# Exploring a minibinder against a Nocardia DUF779 protein

The target is a DUF779 domain-containing protein from Nocardia, or possibly one domain of it: MAYRSDRVAVTDRARNALRELIEQHGPILLYLPDLDRDEPAPDWLPIRDFRAGEGDTLFGRLAWHTELWMSAQAHKHFERDHLTVDVPADTGPPAGGGEPAADTAVFLLRTRRLSAAEAAASETRKRSRG

Its site mixes charged and hydrophobic side chains across helices, strands and loops.

The starting minibinder has 79 residues: SRRERRERIIRELLELIPEYRRKGDPDAAAAPERLERMLRDPGLSDSDLIRIILDLEDVMEEHGEEEAMDEVYDLLLAQ

The two are predicted to dock like this:
Amino acid sequence: MAYRSDRVAVTDRARNALRELIEQHGPILLYLPDLDRDEPAPDWLPIRDFRAGEGDTLFGRLAWHTELWMSAQAHKHFERDHLTVDVPADTGPPAGGGEPAADTAVFLLRTRRLSAAEAAASETRKRSRG
Amino acid sequence: SRRERRERIIRELLELIPEYRRKGDPDAAAAPERLERMLRDPGLSDSDLIRIILDLEDVMEEHGEEEAMDEVYDLLLAQ
């Protein structure tokens, strides 16, 4: 996997979930809204439905060139963090336990603090956005 | 237009495939020729084009060449 690099990574499960969504819905992105709950979790949406608001920021790129965007408030909160996008382990009832739904993907967010080396690399990446 | 962007995407993908054949993935050797045939097929659907893009992205990321797909991605986002 080559998706880990600077600020974001994706687990193999989430990588597969992203591919399934893209095959069904076309190109998508993930959006992390303002953090007002304890469990931050990105939403997904087709790129054609996304209209970046003032302060919305591209945080990084995941598998399949899928972008992770977030609000200004979320971006500031995670300014010094590395984010990993995951999906729940399939350990309970089968997915779609009632009805089969195309929107059964649920993304999770794991966070950790950047190391000093990672923080330095992130500063260089930000300046290369010419 | 959307048609012109689709044609540019196909053209860029066709230029990228020989590069990945040279990177020497034995499992991908048959896939590159099949992908070229699909890309040249006038009946290629948008869904099939998406699947080809994803397949090539997978190979390119494995070889550290995901940046080659940036222009394809930019064209897809131009909506």

Binder helix 3 lies against target R15, R19, I22 and W64, while helix 4 reaches target P27, I47, R61 and H65. Residues not marked as the target's belong to the binder. All structures and outcomes here are computed, not measured in a laboratory.

## Step 1: R51->M/Y73->A

Q: R51 in helix 3 grazes target R19 and E23; Y73 in helix 4 rests against target H65. Does R51->M/Y73->A cost any binding?

A: Yes, predicted binding falls sharply, and no reliable pose emerges. Losing the charge, the ring or both may be responsible.

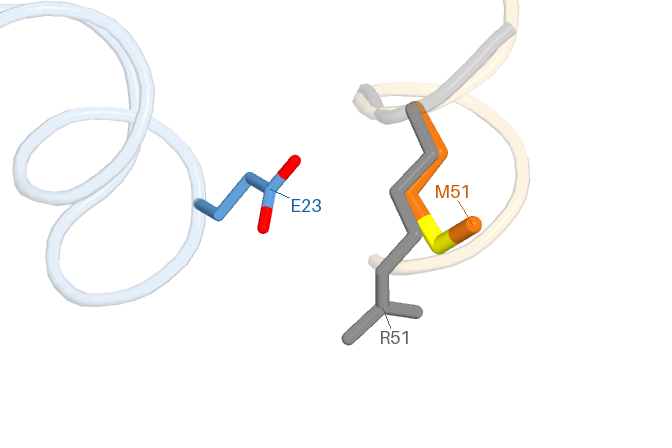
R51->M overlaid on the earlier pose near target E23, with the old side chain gray, the new orange and target residues blue. These views use one predicted model apiece and draw its polar contacts as dashes; the discussion ignores those that don't recur across predictions.

## Step 2: L54->E/L77->F

Q: L54 in helix 3 nestles among target R19, I22 and W64; L77 in helix 4 touches target I47. Does L54->E/L77->F improve affinity?

A: No, predicted affinity is far poorer. The binder has no convincing placement, perhaps because glutamate brings charge into a largely hydrophobic patch.

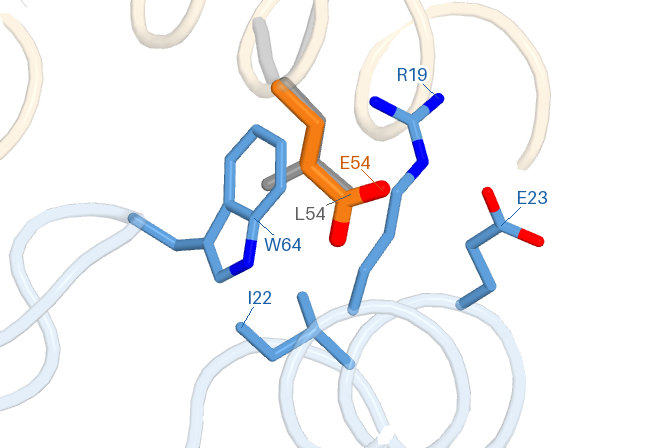
L54->E overlaid on the earlier pose, with target R19, I22, E23 and W64.

## Step 3: L54->F/L76->E

Q: L54 contacts target R19, I22 and W64; L76 in helix 4 meets target P27. Would L54->F/L76->E alter binding?

A: Yes, modelled binding is much weaker, with no dependable pose. The ring may crowd its neighbours, or glutamate may suit the nonpolar proline poorly.

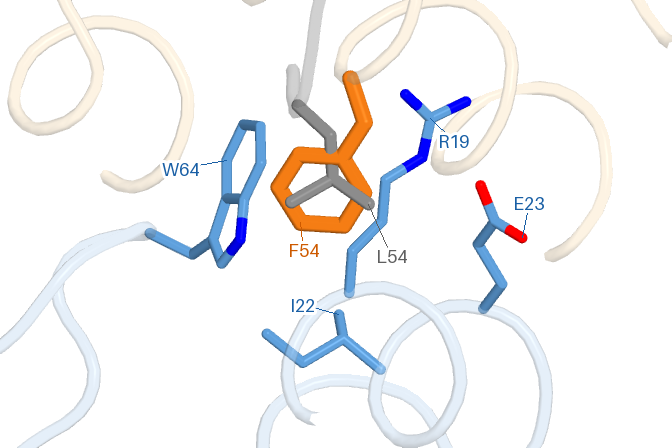
L54->F beside target R19, I22, E23 and W64.

## Step 4: L54->E/Y73->D

Q: L54 sits against target R19, I22 and W64, and Y73 against target H65. Does L54->E/Y73->D make a weaker binder?

A: Yes, a far weaker one is predicted, without a settled pose. Two carboxylates probably cannot replace the leucine and aromatic packing.

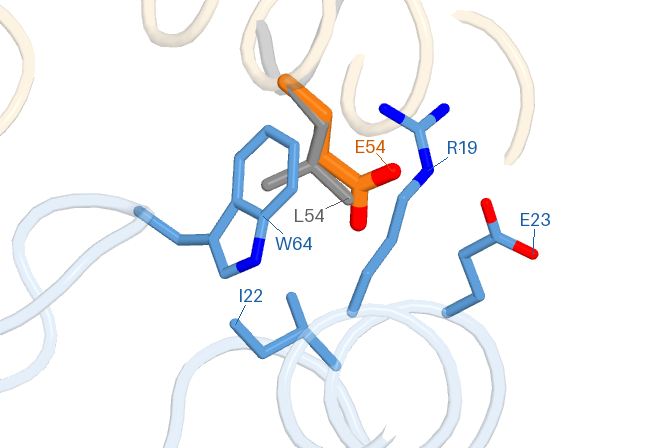
L54->E superimposed on the earlier pose, near target R19, I22, E23 and W64.

## Step 5: L54->F/E61->M

Q: L54 touches target R19, I22 and W64; E61 in helix 3 touches target Y3 and salt-bridges target R15. Is binding better or worse after L54->F/E61->M?

A: Worse, by prediction. F54 adds contact with target E23, as do I50 and R51, but M61 keeps only target Y3. Salt bridges to target R15 and R61 and two hydrogen bonds to target H65 disappear, probably outweighing the gains.

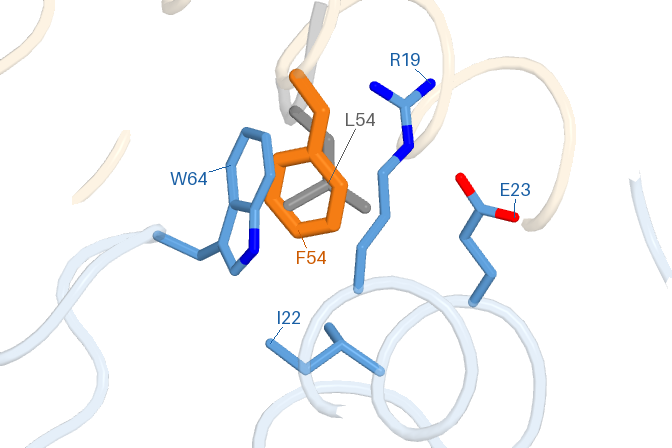
L54->F among target R19, I22, E23 and W64.

## Step 6: L54->Y/D55->E

Q: L54 leans on target R19, I22 and W64, while neighbouring D55 salt-bridges that arginine. How does L54->Y/D55->E stack up against the best design so far?

A: Far behind in predicted binding, with no trustworthy pose. Tyrosine may be too bulky, or the longer acid may misalign the bridge.

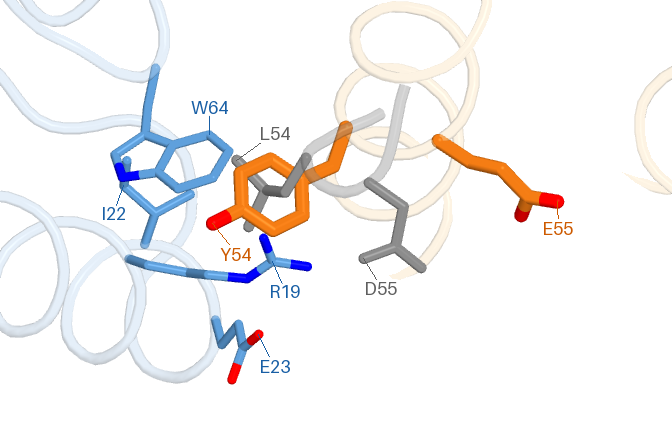
L54->Y/D55->E with target R19, I22, E23 and W64.

## Step 7: I50->T/E61->D

Q: I50 in helix 3 contacts target P27; E61 touches target Y3 and pairs with target R15. Does I50->T/E61->D cost any binding?

A: No, it gains predicted binding, and both substitutions carry forward. D61 keeps only the salt bridge, T50 brushes target I22 and E23, and L77 leaves target I47. R51 now packs against and salt-bridges target E23, which may explain the gain, though neither substitution is tested alone.

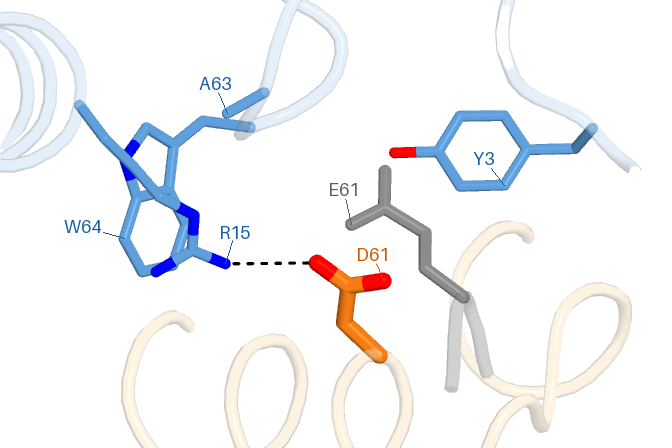
E61->D with target Y3, R15, A63 and W64.

## Step 8: R51->M/D58->I

Q: R51 pairs with target E23; D58 in helix 3 pairs with target R15 and touches target W64. Does R51->M/D58->I give better affinity than the best design so far?

A: No, computed affinity is much poorer, and the placement is uncertain. Removing two salt bridges at once is the likely cause.

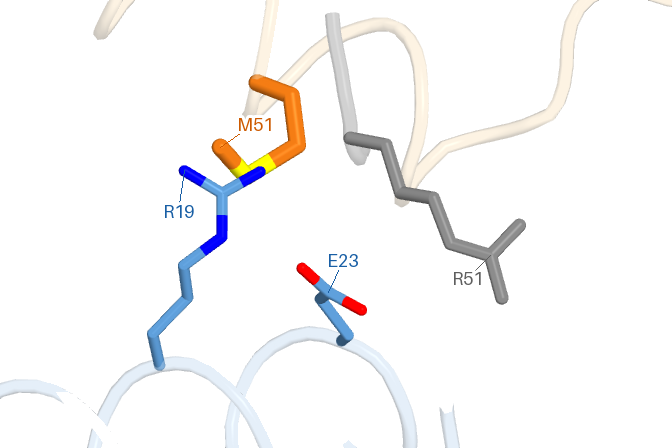
R51->M overlaid on the earlier pose, near target R19 and E23.

## Step 9: D61->A/Y73->R

Q: D61 salt-bridges target R15, and Y73 lies against target H65. Would D61->A/Y73->R bind any differently?

A: Yes, far more weakly in the prediction. A61 makes no lasting contact; R73 still meets target H65, but D70 in helix 4 loses its hydrogen bond to that histidine. Both polar losses may matter.

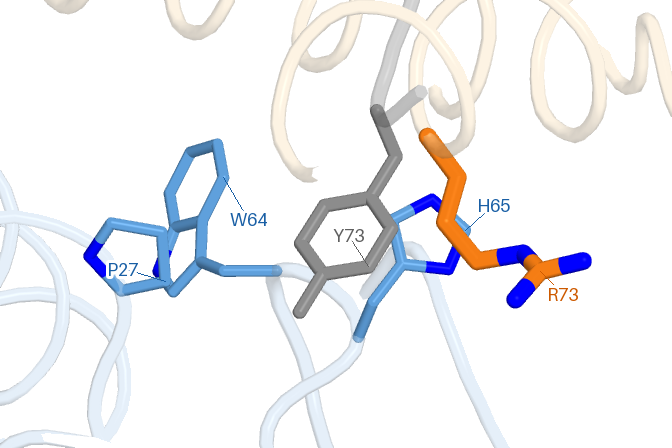
Y73->R with target P27, W64 and H65.

## Step 10: R51->Y/L54->F

Q: R51 bridges to target E23; L54 touches target R19, I22 and W64. Does R51->Y/L54->F weaken the binder?

A: Yes, binding is expected to be far weaker, and no clear pose forms. Tyrosine cannot keep the salt bridge, and two rings may crowd this face.

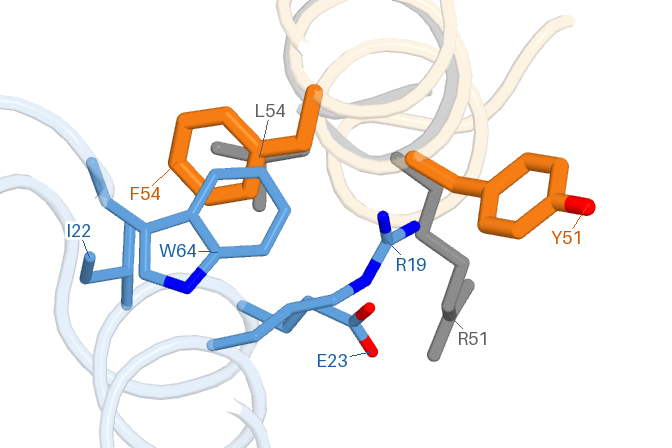
R51->Y/L54->F overlaid on the earlier pose, with target R19, I22, E23 and W64.

## Step 11: E57->D/L76->F

Q: E57 in helix 3 touches target W64 and hydrogen-bonds to target H65; L76 meets target P27. Would binding be better or worse after E57->D/L76->F?

A: Better, as modelled, and both substitutions are kept. D57 retains only target W64, while F76 spans target I22 and P27. Y73 gains target W64 and L77 regains target I47, although M69 leaves target H65. Broader hydrophobic packing by helix 4 plausibly helps.

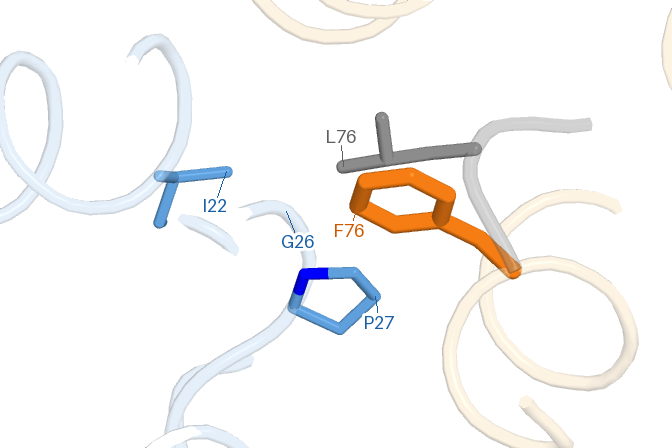
L76->F with target I22, G26 and P27.

## Step 12: L54->E/G64->F

Q: L54 contacts target R19, I22 and W64; the binder's loop residue G64 has no regular target partner. How does L54->E/G64->F compare with the best design so far?

A: Far behind on computed binding. Like the earlier E54 variants, it lacks a reliable pose, suggesting that this patch disfavors a carboxylate.

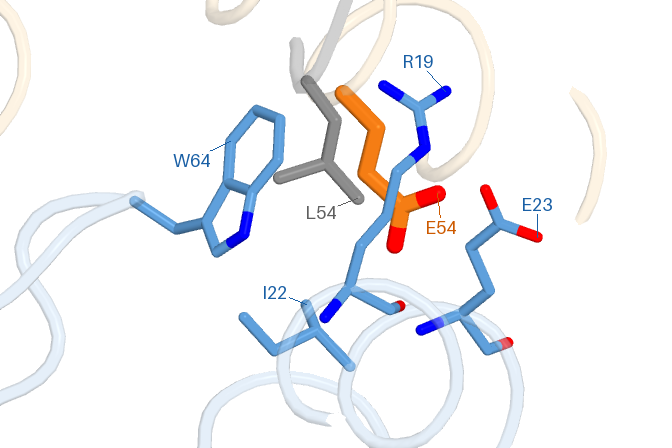
L54->E placed on the earlier pose, beside target R19, I22, E23 and W64.

## Step 13: L54->M/F76->V

Q: L54 touches target R19, I22 and W64; F76 covers target I22 and P27. Does L54->M/F76->V cost any binding?

A: Yes, predicted binding drops. M54 adds target E23, and both its backbone and D58 hydrogen-bond to target W64. However, V76 reaches only target P27, and the links from D61 to target R15 and D70 to target H65 break. These losses probably dominate.

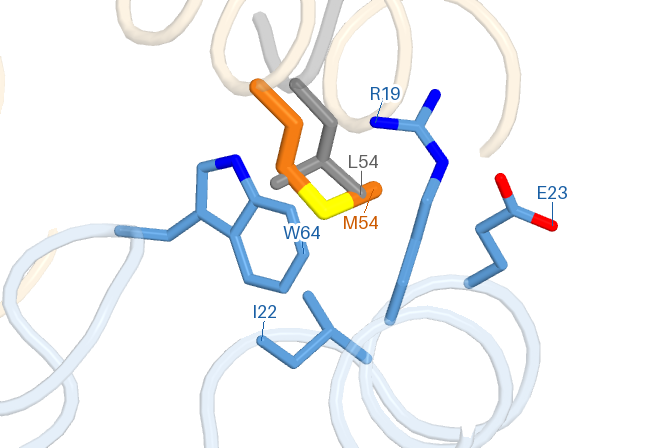
L54->M with target R19, I22, E23 and W64.

## Step 14: L54->I/D57->N

Q: L54 and D57 both touch target W64, with L54 also meeting target R19 and I22. Does L54->I/D57->N raise affinity?

A: No, modelled affinity is far poorer. I54 keeps leucine's partners and N57 only skims target W64, which gains a hydrogen bond from D58. Again D61 loses target R15 and D70 its bond to target H65, perhaps because altered branching or charge shifts the helices.

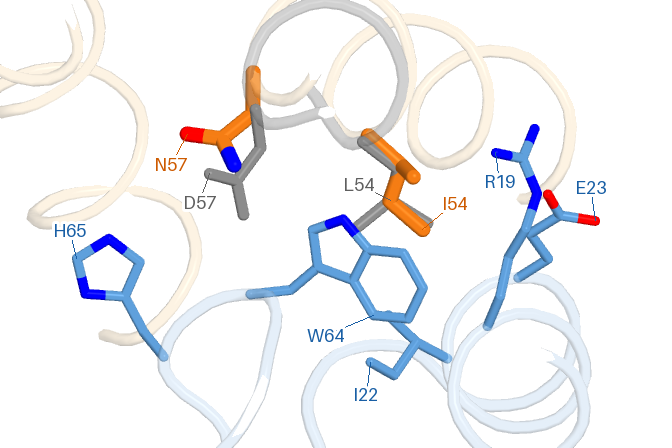
L54->I/D57->N with target R19, I22, E23, W64 and H65.

## Step 15: D57->E/E62->L

Q: D57 rests against target W64; E62 in helix 3 has no persistent target contact. Would D57->E/E62->L change binding?

A: Yes, it is predicted to weaken. E57 still touches target W64, L62 stays unengaged, and L54 adds target E23. These contacts do not explain the decline.

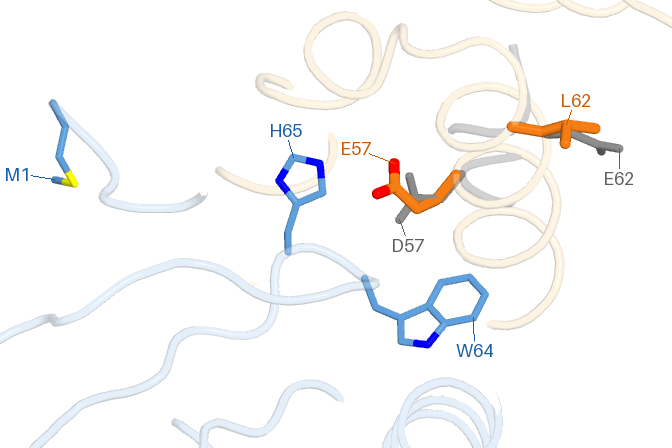
D57->E/E62->L with target M1, W64 and H65.

## Step 16: E62->D/F76->Y

Q: E62 lacks a stable target partner, while F76 contacts target I22 and P27. Does E62->D/F76->Y make a weaker binder?

A: Not weaker, just about equivalent in prediction, and neither substitution is kept. D62 remains unengaged, and Y76 holds target P27 but loses target I22. An aromatic ring against the proline may be enough.

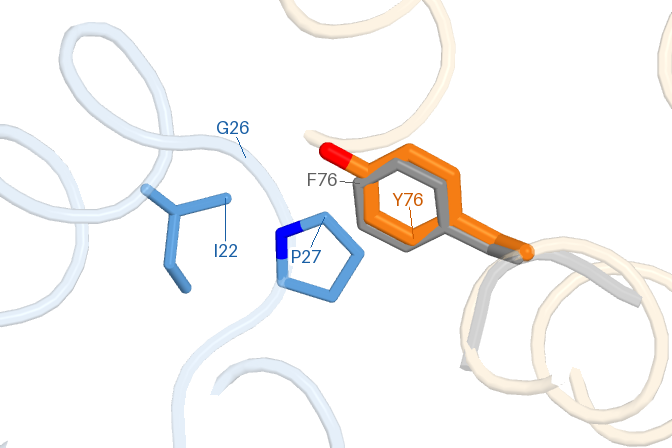
F76->Y with target I22, G26 and P27.

## Step 17: D61->N/Y73->S

Q: D61 pairs with target R15; Y73 lies against target W64 and H65. Is binding better or worse after D61->N/Y73->S?

A: Much worse, as computed. N61 loses the salt bridge and merely grazes target Y3. S73 leaves target W64 but touches and hydrogen-bonds to target H65, while D70 loses its bond there. Serine's new bond apparently cannot offset the missing charge and ring.

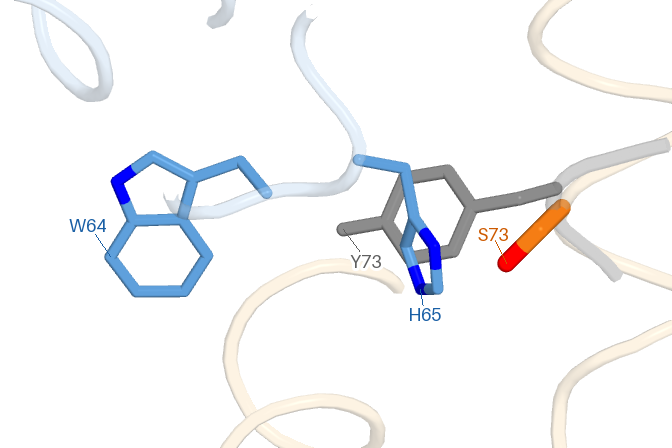
Y73->S with target W64 and H65.

## The resulting design

The overall best carries I50->T/E57->D/E61->D/L76->F and is predicted to bind far better than the start, with a confidently modelled interface: SRRERRERIIRELLELIPEYRRKGDPDAAAAPERLERMLRDPGLSDSDLTRIILDLDDVMDEHGEEEAMDEVYDLFLAQ

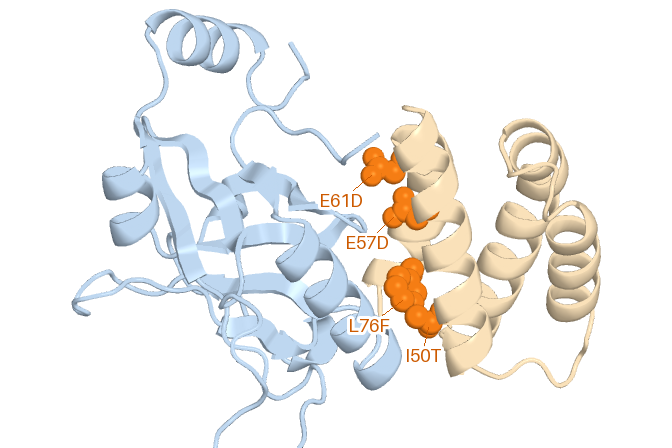
The final complex, with the target pale blue, the binder pale orange and side chains that differ from the start as orange spheres.

## What this target wants

Because substitutions come in pairs, preferences at single positions are inferences. On helix 3, the predictions favor leucine at 54 against target R19, I22 and W64, surrounded by complementary charges: R51 for target E23, D55 for target R19, and D58 and D61 for target R15. Compact T50 and D57 sit against target I22 and W64, respectively.

On helix 4, they favor Y73 against target W64 and H65, phenylalanine or tyrosine at 76 over target P27, hydrophobic L77 by target P27 and I47, and D70 hydrogen-bonding to target H65.

They disfavor removing the charges at 51, 58 or 61, losing the ring at 73, and placing valine or glutamate at 76. Every variant that replaces L54, whether with an acid, a ring, methionine or isoleucine, is predicted to bind more weakly.